The binder covers a patch of a KTSC domain-containing protein from an unclassified Hydrogenophaga, where short strands and a loop lie beside a helical face. It is a nanobody that reaches this surface with its CDR2 and CDR3 loops. All structures and outcomes here reflect a computer model's view of the interface, not laboratory measurement.

Target sequence: MVLDAFACSDVRESSDVSRICYDKAERYMVIQLKTTNYHYCEIDAATVQGLLQASSKRQFFQTRIRGSGSDGPFDCRTHPIPKKYRQ

Starting nanobody: EVQLVESGGGLVQPGGSLRLSCAASGFKLSRYNLAWFRQAPGKEREGVSGIVLGLDLAYYADSVKGRFTISSDNAKNTVYLQMNSLRPEDTAVYYCARAGPSSTRVLIVSGMEYWGKGTLVTVSS

Computed backbone of the complex, before any changes:
């Protein structure tokens, strides 16, 4: 993950979610759960805004963003990773 | 030292507009989350608008959506609140606030670490 090209916000109010990075133009999010980064693709700003304001970011993430894992609504295995972030 | 200084308040007729400014010093604006709150006489301080500057995401209380716009100018280290279509119920002292480190809930009073002294906005005929 290239942090210099990617806007991030650290999170302290959650025991699980420690950092959220989002590129609004590319609709691309990386979320750090404890020490592990996970990425999500074609994710709209409204969903990320909801995550940031949620009283339980873990629960919001699990139900609204991750969903069924590889069958989830923003999984990068079925939604293209922006060219800017491909290795 | 962290300071937040609000300006731009005043008396305005219903339907009018005002632009509030919050000049920040002692920290770089772009690394923090900032918000506007207001408190009318006899009422609790309430969140009006906030911005997660690191992600460029803005938030608005339902009562002001479509009428108020939050913005920032990092070169001037200043946050703005453009208030349009003002109503008498918008009358309040408006406060600029900076959230604590890594606090992303920008409309919640308990999330704020530093407060300005406020600027009075009066909307009256």
């Amino acid at each position: 993950m290239v942090l210099d090209a990617f806007a991030c916000s650290d999170v302290r109010e959650s025991s699980d979610v420690s950092r959220i990075c989002y590129d609004k133009a590319e609709r691309y999010m990386v979320i750090q759960l404890k020490t592990t980064n996970y990425h999500y693709c074609e994710i709209d700003a409204a969903t990320v805004q909801g995550l940031l304001q949620a009283s339980s970011k873990r629960q919001f993430f699990q139900t609204r963003i991750r969903g069924s894992g590889s069958d989830g609504p923003f999984d990068c295995r079925t939604h293209p990773i922006p060219k800017k972030y491909r290795q | 030292e962290v300071q937040l200084v609000e300006s731009g308040g005043g008396l305005v007729q219903p339907g009018g507009s005002l632009r509030l400014s919050c000049a920040a010093s002692g920290f770089k604006l772009s690394r923090y989350n900032l918000a506007w709150f207001r408190q009318a006489p006899g009422k609790e301080r309430e969140g009006v608008s906030g911005i997660v500057l690191g992600l460029d995401l803005a938030y608005y209380a339902d009562s002001v959506k479509g009428r108020f716009t939050i913005s920032s100018d990092n070169a001037k280290n200043t946050v703005y609140l453009q208030m349009n279509s003002l109503r008498p119920e918008d009358t309040a002292v408006y406060y600029c606030a900076r959230a604590g480190p890594s606090s992303t809930r920008v409309l919640i009073v308990s999330g704020m670490e530093y407060w300005g002294k406020g600027t009075l906005v009066t909307v009256s005929s």

Numbering runs sequentially along each chain, without an antibody scheme. Each step makes changes to the incumbent, the best binder so far.

## Step 1: S103D, R105E

Problem: Do S103D and R105E render the binder less effective?

Solution: Yes, far less, by prediction. In CDR3, S103 grazes target E13, while R105 rests on target Q53 and S55 and hydrogen-bonds to the Q53 backbone. The variant has no reliable pose. Added negative charge near E13 may be repulsive, though neither change is tested alone.

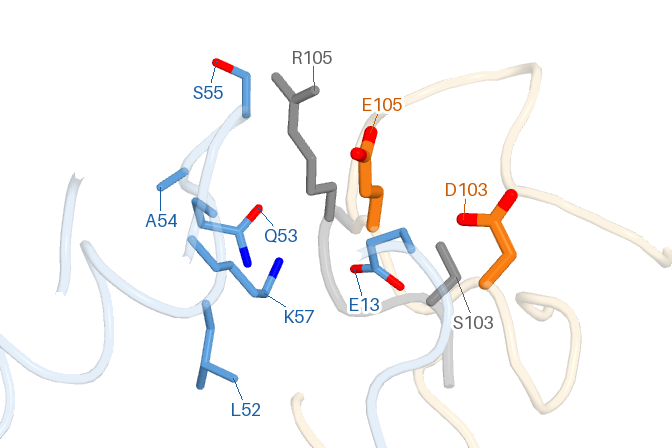
R105E and S103D overlaid on the incumbent's pose near target E13, Q53 and S55, with old side chains gray, new ones orange and target residues blue. The close-ups each come from a single predicted structure, whose polar contacts are dashed; the text follows the consensus of the predictions, so the two can differ.

## Step 2: L57V

Problem: Is the L57V variant an improvement or a regression over the incumbent?

Solution: A large predicted regression. L57 in CDR2 lies against Q49 of the target helix, and with valine the model cannot settle on a complex. The shorter, β-branched side chain may not reach far enough.

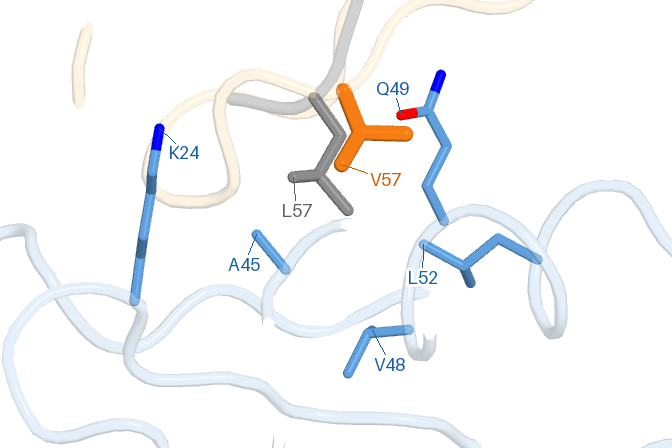
L57V with target V48, Q49 and L52.

## Step 3: G54K, A58P, S103M

Problem: Do G54K, A58P and S103M help, hurt or make no difference?

Solution: They hurt the prediction badly. G54 in CDR2 skims target A7 and C8, A58's backbone bonds to target Q49, and S103 sits by target E13. No dependable pose remains to show which change is responsible.

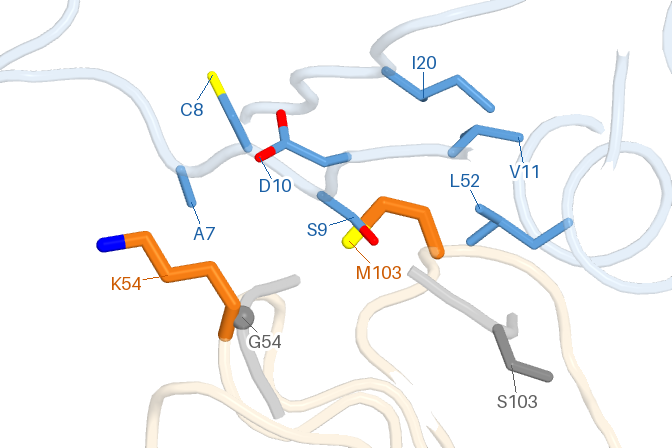
G54K and S103M overlaid on the incumbent's pose near target A7, C8 and S9.

## Step 4: V52W, G54K, S103M

Problem: Are V52W, G54K and S103M likely to reinforce the interaction?

Solution: No, it is predicted to be severely undermined. V52 in CDR2 only brushes target S9 and Q53, and all three changes enlarge lightly engaged residues. The variant cannot be placed with confidence. It shares G54K and S103M with step 3, so either is suspect.

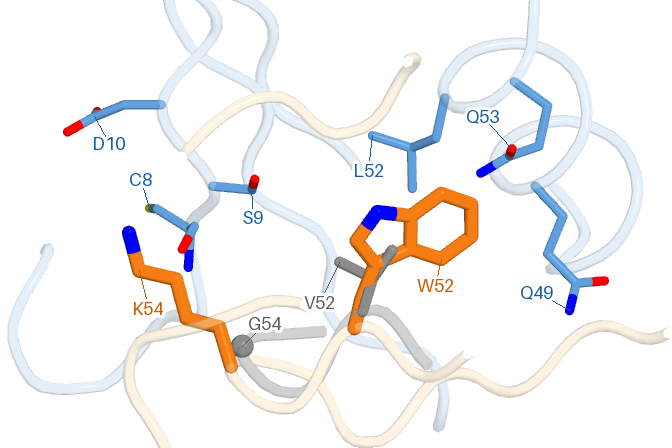
V52W and G54K overlaid on the incumbent's pose near target C8, S9 and Q53.

## Step 5: G54Y, R105T

Problem: Do G54Y and R105T make the binder less effective?

Solution: Yes, much less in the model, which finds no convincing pose. Tyrosine could crowd target A7 and C8, and threonine probably lacks arginine's reach toward target Q53 and S55.

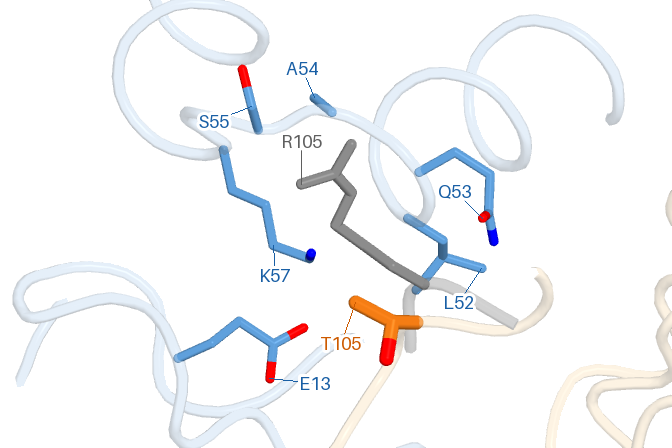
R105T overlaid on the incumbent's pose near target Q53, A54 and S55.

## Step 6: Y59L, S102Y, R105F

Problem: Is the variant with Y59L, S102Y and R105F an improvement or a regression?

Solution: A steep computed regression, with no trustworthy pose. Leucine lacks the hydroxyl with which Y59 bonds to the backbone of target Q49, and phenylalanine cannot copy R105's bond to target Q53. Tyrosine may also overfill the place where S102 meets target D10, V11 and R12.

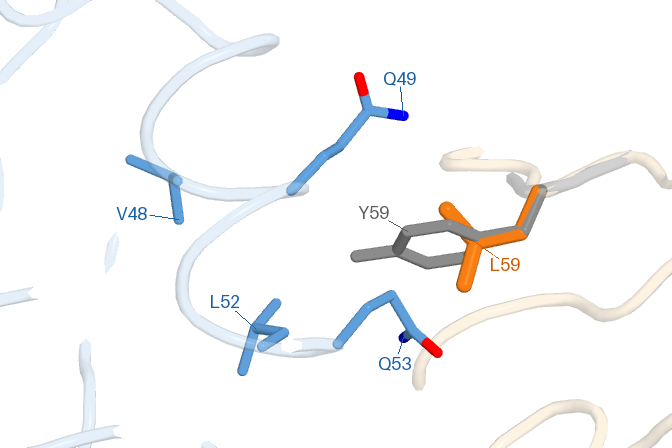
Y59L overlaid on the incumbent's pose near target Q49 and Q53.

## Step 7: G54L, S103H, L107Y

Problem: How do G54L, S103H and L107Y rate: helpful, harmful or neutral?

Solution: Very harmful, as modelled. The original residues make only glancing contact, G54 with target A7 and C8, S103 with target E13 and L107 with target Q53. Their larger replacements leave the pose uncertain, so light contact need not mean spare room.

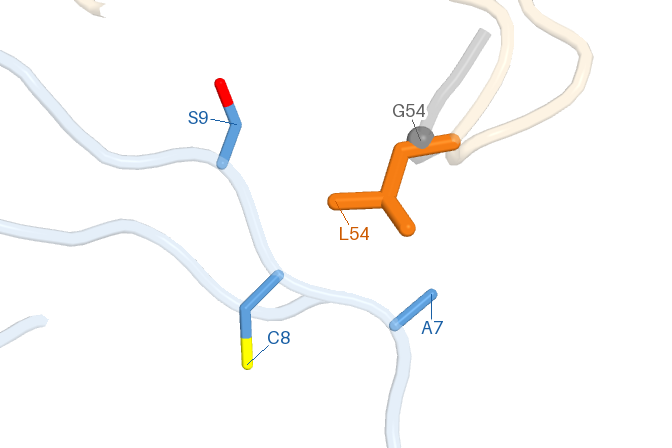
G54L overlaid on the incumbent's pose near target A7, C8 and S9.

## Step 8: G54L, V106T

Problem: Is the interaction likely to be reinforced by G54L and V106T?

Solution: No, it is expected to weaken sharply, and again no firm pose emerges. V106 bonds to target Q53 through its backbone, as threonine also could. Suspicion falls on G54, since every variant replacing it fares poorly, though always alongside other changes. The loop may need glycine's small size or backbone freedom.

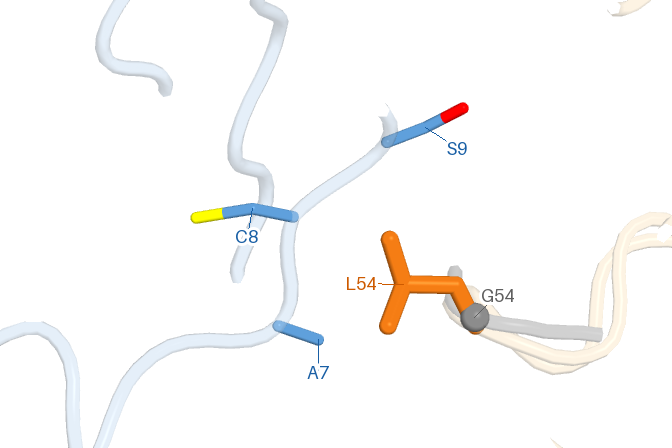
G54L overlaid on the incumbent's pose beside target A7, C8 and S9.

## Step 9: V52W, A58P, S103M

Problem: Do V52W, A58P and S103M leave the binder less effective?

Solution: No, it is predicted to be far more effective, and becomes the incumbent. W52 spreads over target Q49, L52 and Q53, where valine had little contact. M103 settles against target E13, and P58 keeps the backbone bond to target Q49. Binder L57 gains contact with target Y22, while binder Y59 and T104 give up hydrogen bonds to target Q49 and Q53, respectively.

Broader packing plausibly outweighs those losses, but the credit is shared. Steps 3 and 4 each contain two of these changes plus G54K, which further implicates that lysine.

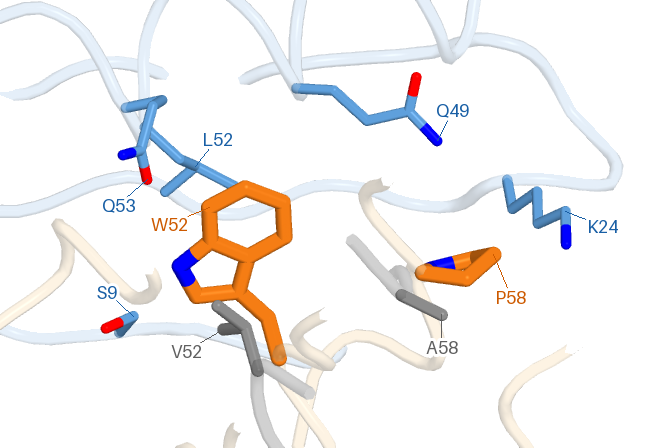
V52W and A58P with target Q49, L52 and Q53.

## Step 10: S102G

Problem: Does S102G improve on the incumbent or regress from it?

Solution: It improves the prediction and is kept. Glycine preserves the backbone-to-backbone bond with target R12 but gives up serine's packing on target D10, V11 and R12. Binder W52 also slips off target Q53. Lost contacts do not explain a gain; perhaps glycine relieves strain in CDR3.

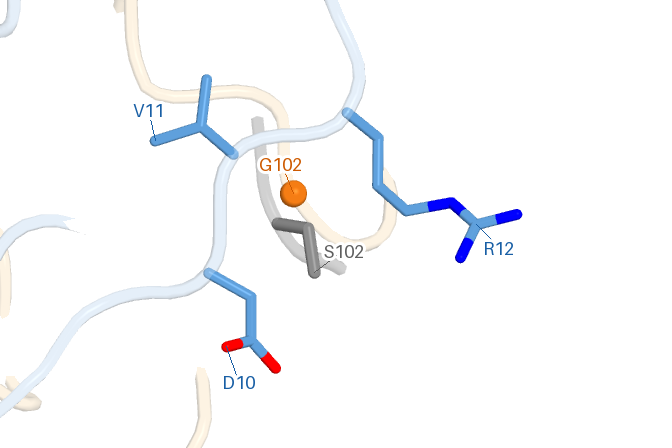
S102G with target D10, V11 and R12.

## Step 11: P101I, G102D

Problem: Are P101I and G102D helpful, harmful or neutral?

Solution: Strongly harmful, according to the model. P101 hardly meets target R12, G102 bonds to its backbone, and replacing both leaves no credible pose. Losing proline may loosen the loop, while aspartate could be crowded or repelled by target D10.

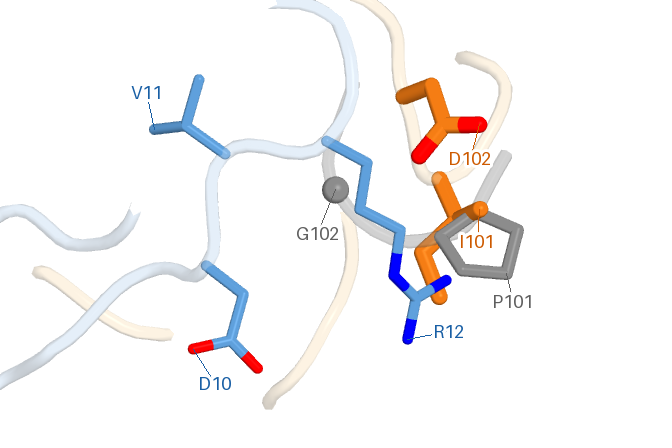
G102D and P101I with target D10, V11 and R12.

## Step 12: V106I, L107F

Problem: Are V106I and L107F likely to strengthen the interaction?

Solution: Yes, it is predicted to strengthen, and both carry forward. I106 retains the backbone bond to target Q53, and F107 grazes that residue as leucine did. Binder W52 regains its packing there, so the larger hydrophobic side chains may help indirectly by supporting the loops.

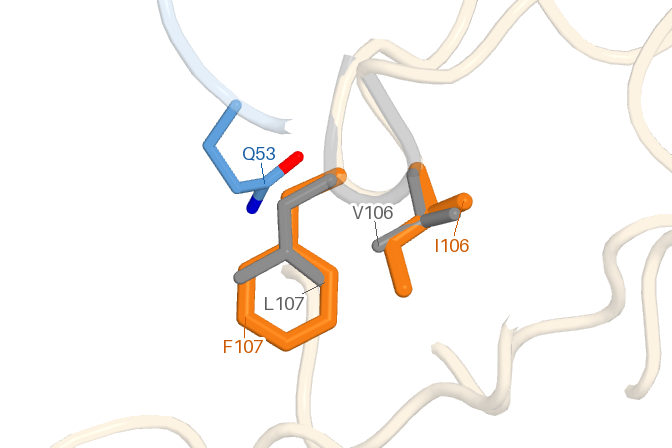
V106I and L107F with target Q53.

## Step 13: M103Y, R105E

Problem: Do M103Y and R105E render the binder less effective?

Solution: Yes, less effective in the prediction. Y103 lies against target E13 as methionine does. E105 keeps arginine's packing on target Q53, A54 and S55 and adds a bond to the S55 backbone. The contacts do not account for the decline, though the charge reversal might.

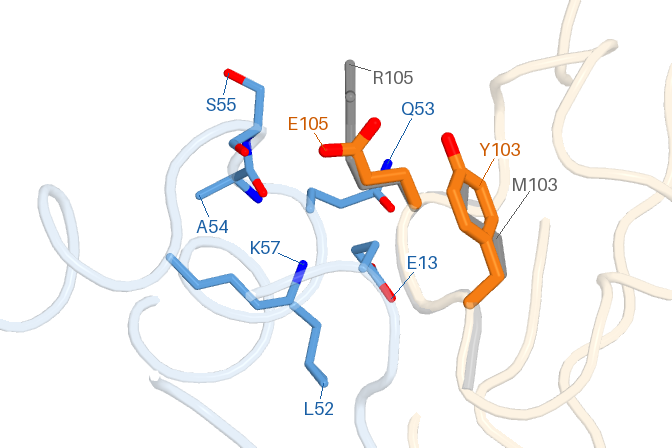
R105E and M103Y with target E13, Q53, A54 and S55.

## Step 14: W52I

Problem: Is W52I an improvement or a regression?

Solution: A predicted regression. Isoleucine keeps contact with target L52 but loses target Q49 and Q53. Binder L57 and T104 also shed some packing, and new backbone bonds from binder D56, L57 and T104 apparently fail to compensate. The helix seems to favor tryptophan's broad ring.

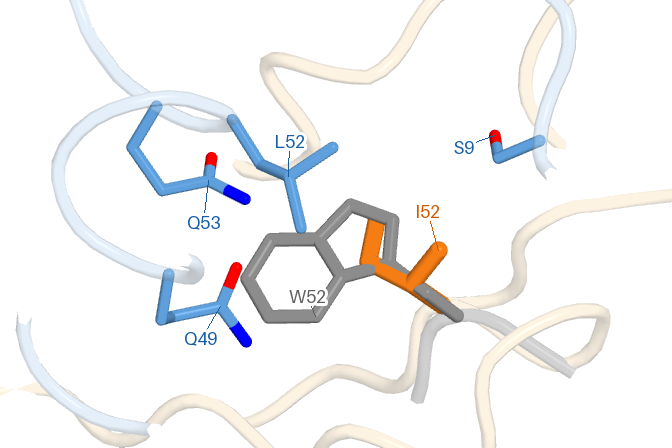
W52I with target Q49, L52 and Q53.

## Step 15: W52N, F107Y

Problem: Do W52N and F107Y help, hurt or leave things level?

Solution: They hurt predicted binding greatly. N52 bonds to target S9 and still touches target L52, but leaves target Q49 and Q53. Y107 packs against target Q53 and bonds to its backbone. Binder L57 shifts toward target V48 and L52, and both it and Y59 stop packing on target Q49. The new polar contacts seem a poor trade for covering the helix.

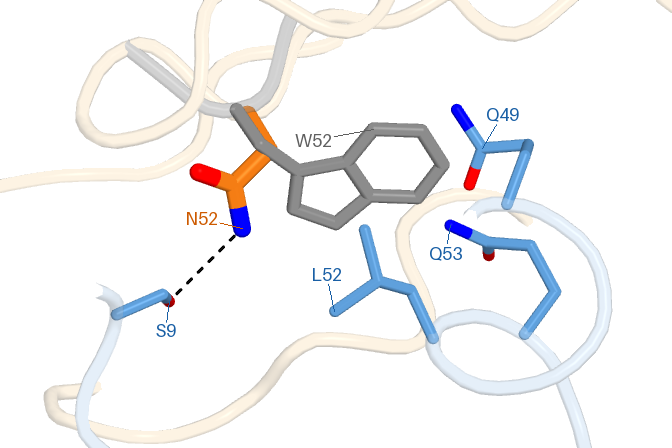
W52N with target S9, Q49, L52 and Q53.

## Step 16: R105Y

Problem: Is R105Y likely to reinforce the interaction?

Solution: No, the model has it heavily undermined. Tyrosine keeps target Q53 but loses A54 and S55, while binder L57 picks up target V48. A rigid ring may follow the end of the helix less well than a flexible chain.

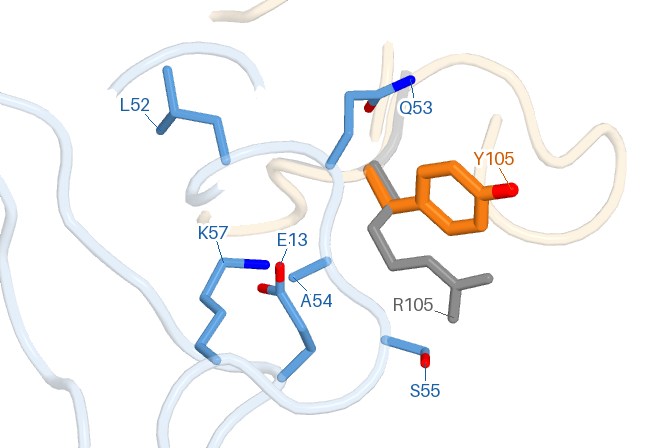
R105Y with target Q53, A54 and S55.

## Step 17: W52M

Problem: Does W52M make the binder less effective?

Solution: Yes, by prediction. Methionine reaches target Q49 and L52 but not Q53. Binder L55 loses target C21 and binder L57 loses target Q49, although T104 and R105 gain backbone bonds. Hydrophobicity without tryptophan's breadth appears insufficient.

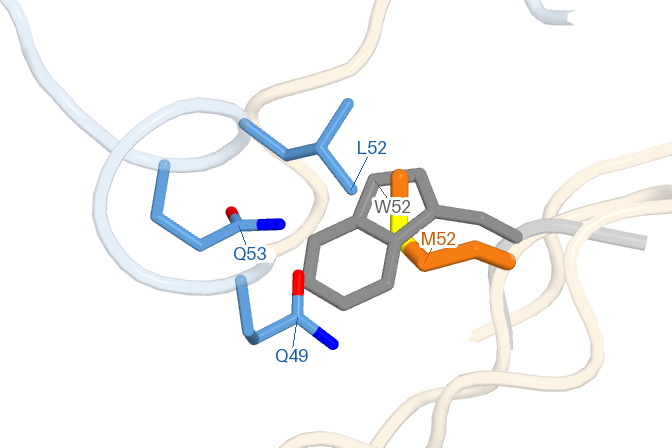
W52M with target Q49, L52 and Q53.

## Step 18: G102S

Problem: Is G102S an improvement or a regression over the incumbent?

Solution: A large modelled regression. Serine recovers its packing on target D10, V11 and R12 and keeps the backbone bond, but binder L55 loses target C21 and binder R105 loses target A54. Together with step 10, this suggests that even a small side chain here disturbs the fit.

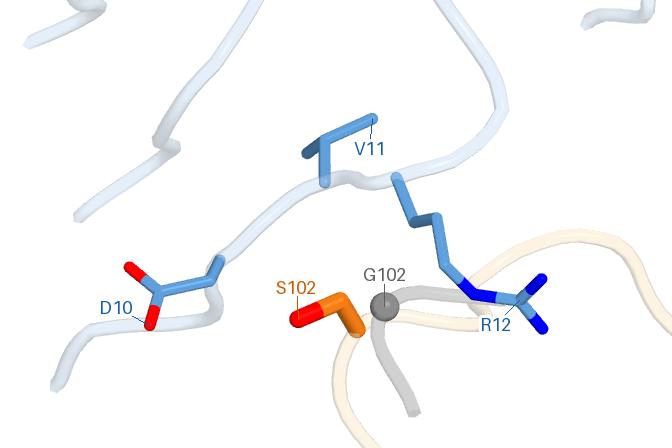
G102S with target D10, V11 and R12.

## Step 19: W52Y, M103S, F107L

Problem: Taken together, do W52Y, M103S and F107L help, hurt or neither?

Solution: They hurt the prediction. Y52 rests on target L52 and bonds to Q53 but no longer packs on Q49 or Q53. S103 only skims target E13, and L107 stays as peripheral as phenylalanine. Reduced packing is a plausible cause, though no change is isolated.

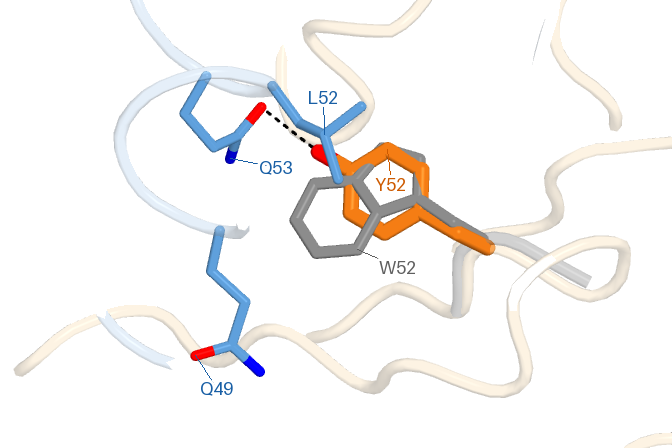
W52Y with target Q49, L52 and Q53.

## What the target asks of a binder

The best design comes from step 12 and carries V52W, A58P, S102G, S103M, V106I and L107F. It is predicted to bind far better than the start, with a confidently modelled interface.

Final nanobody: EVQLVESGGGLVQPGGSLRLSCAASGFKLSRYNLAWFRQAPGKEREGVSGIWLGLDLPYYADSVKGRFTISSDNAKNTVYLQMNSLRPEDTAVYYCARAGPGMTRIFIVSGMEYWGKGTLVTVSS

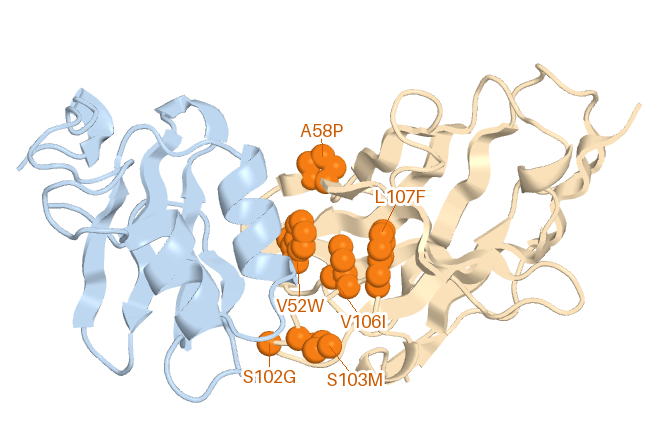
The whole final complex, with the target pale blue, the binder pale orange and side chains that differ from the start as orange spheres.

In CDR2, the predictions favor broad coverage of the target helix. Tryptophan at 52 spans target Q49, L52 and Q53, while binder L57, P58 and Y59 gather around target Q49. Binder L55, never varied, covers the neighboring patch from target A7 to S9 along with C21.

In CDR3, they favor glycine at 102 for the backbone bond to target R12, and arginine at 105 along target Q53 to S55. Binder T104, also never varied, bonds to target E13, L52 and K57. Methionine at 103 and the hydrophobic pair I106 and F107 are favored too, though only as parts of combined changes.

The predictions argue against smaller residues at binder position 52, valine at 57, a side chain at 102, tyrosine at 105 and, less directly, any replacement of G54. On this surface, extra hydrogen bonds repeatedly fail to make up for lost packing on the helix.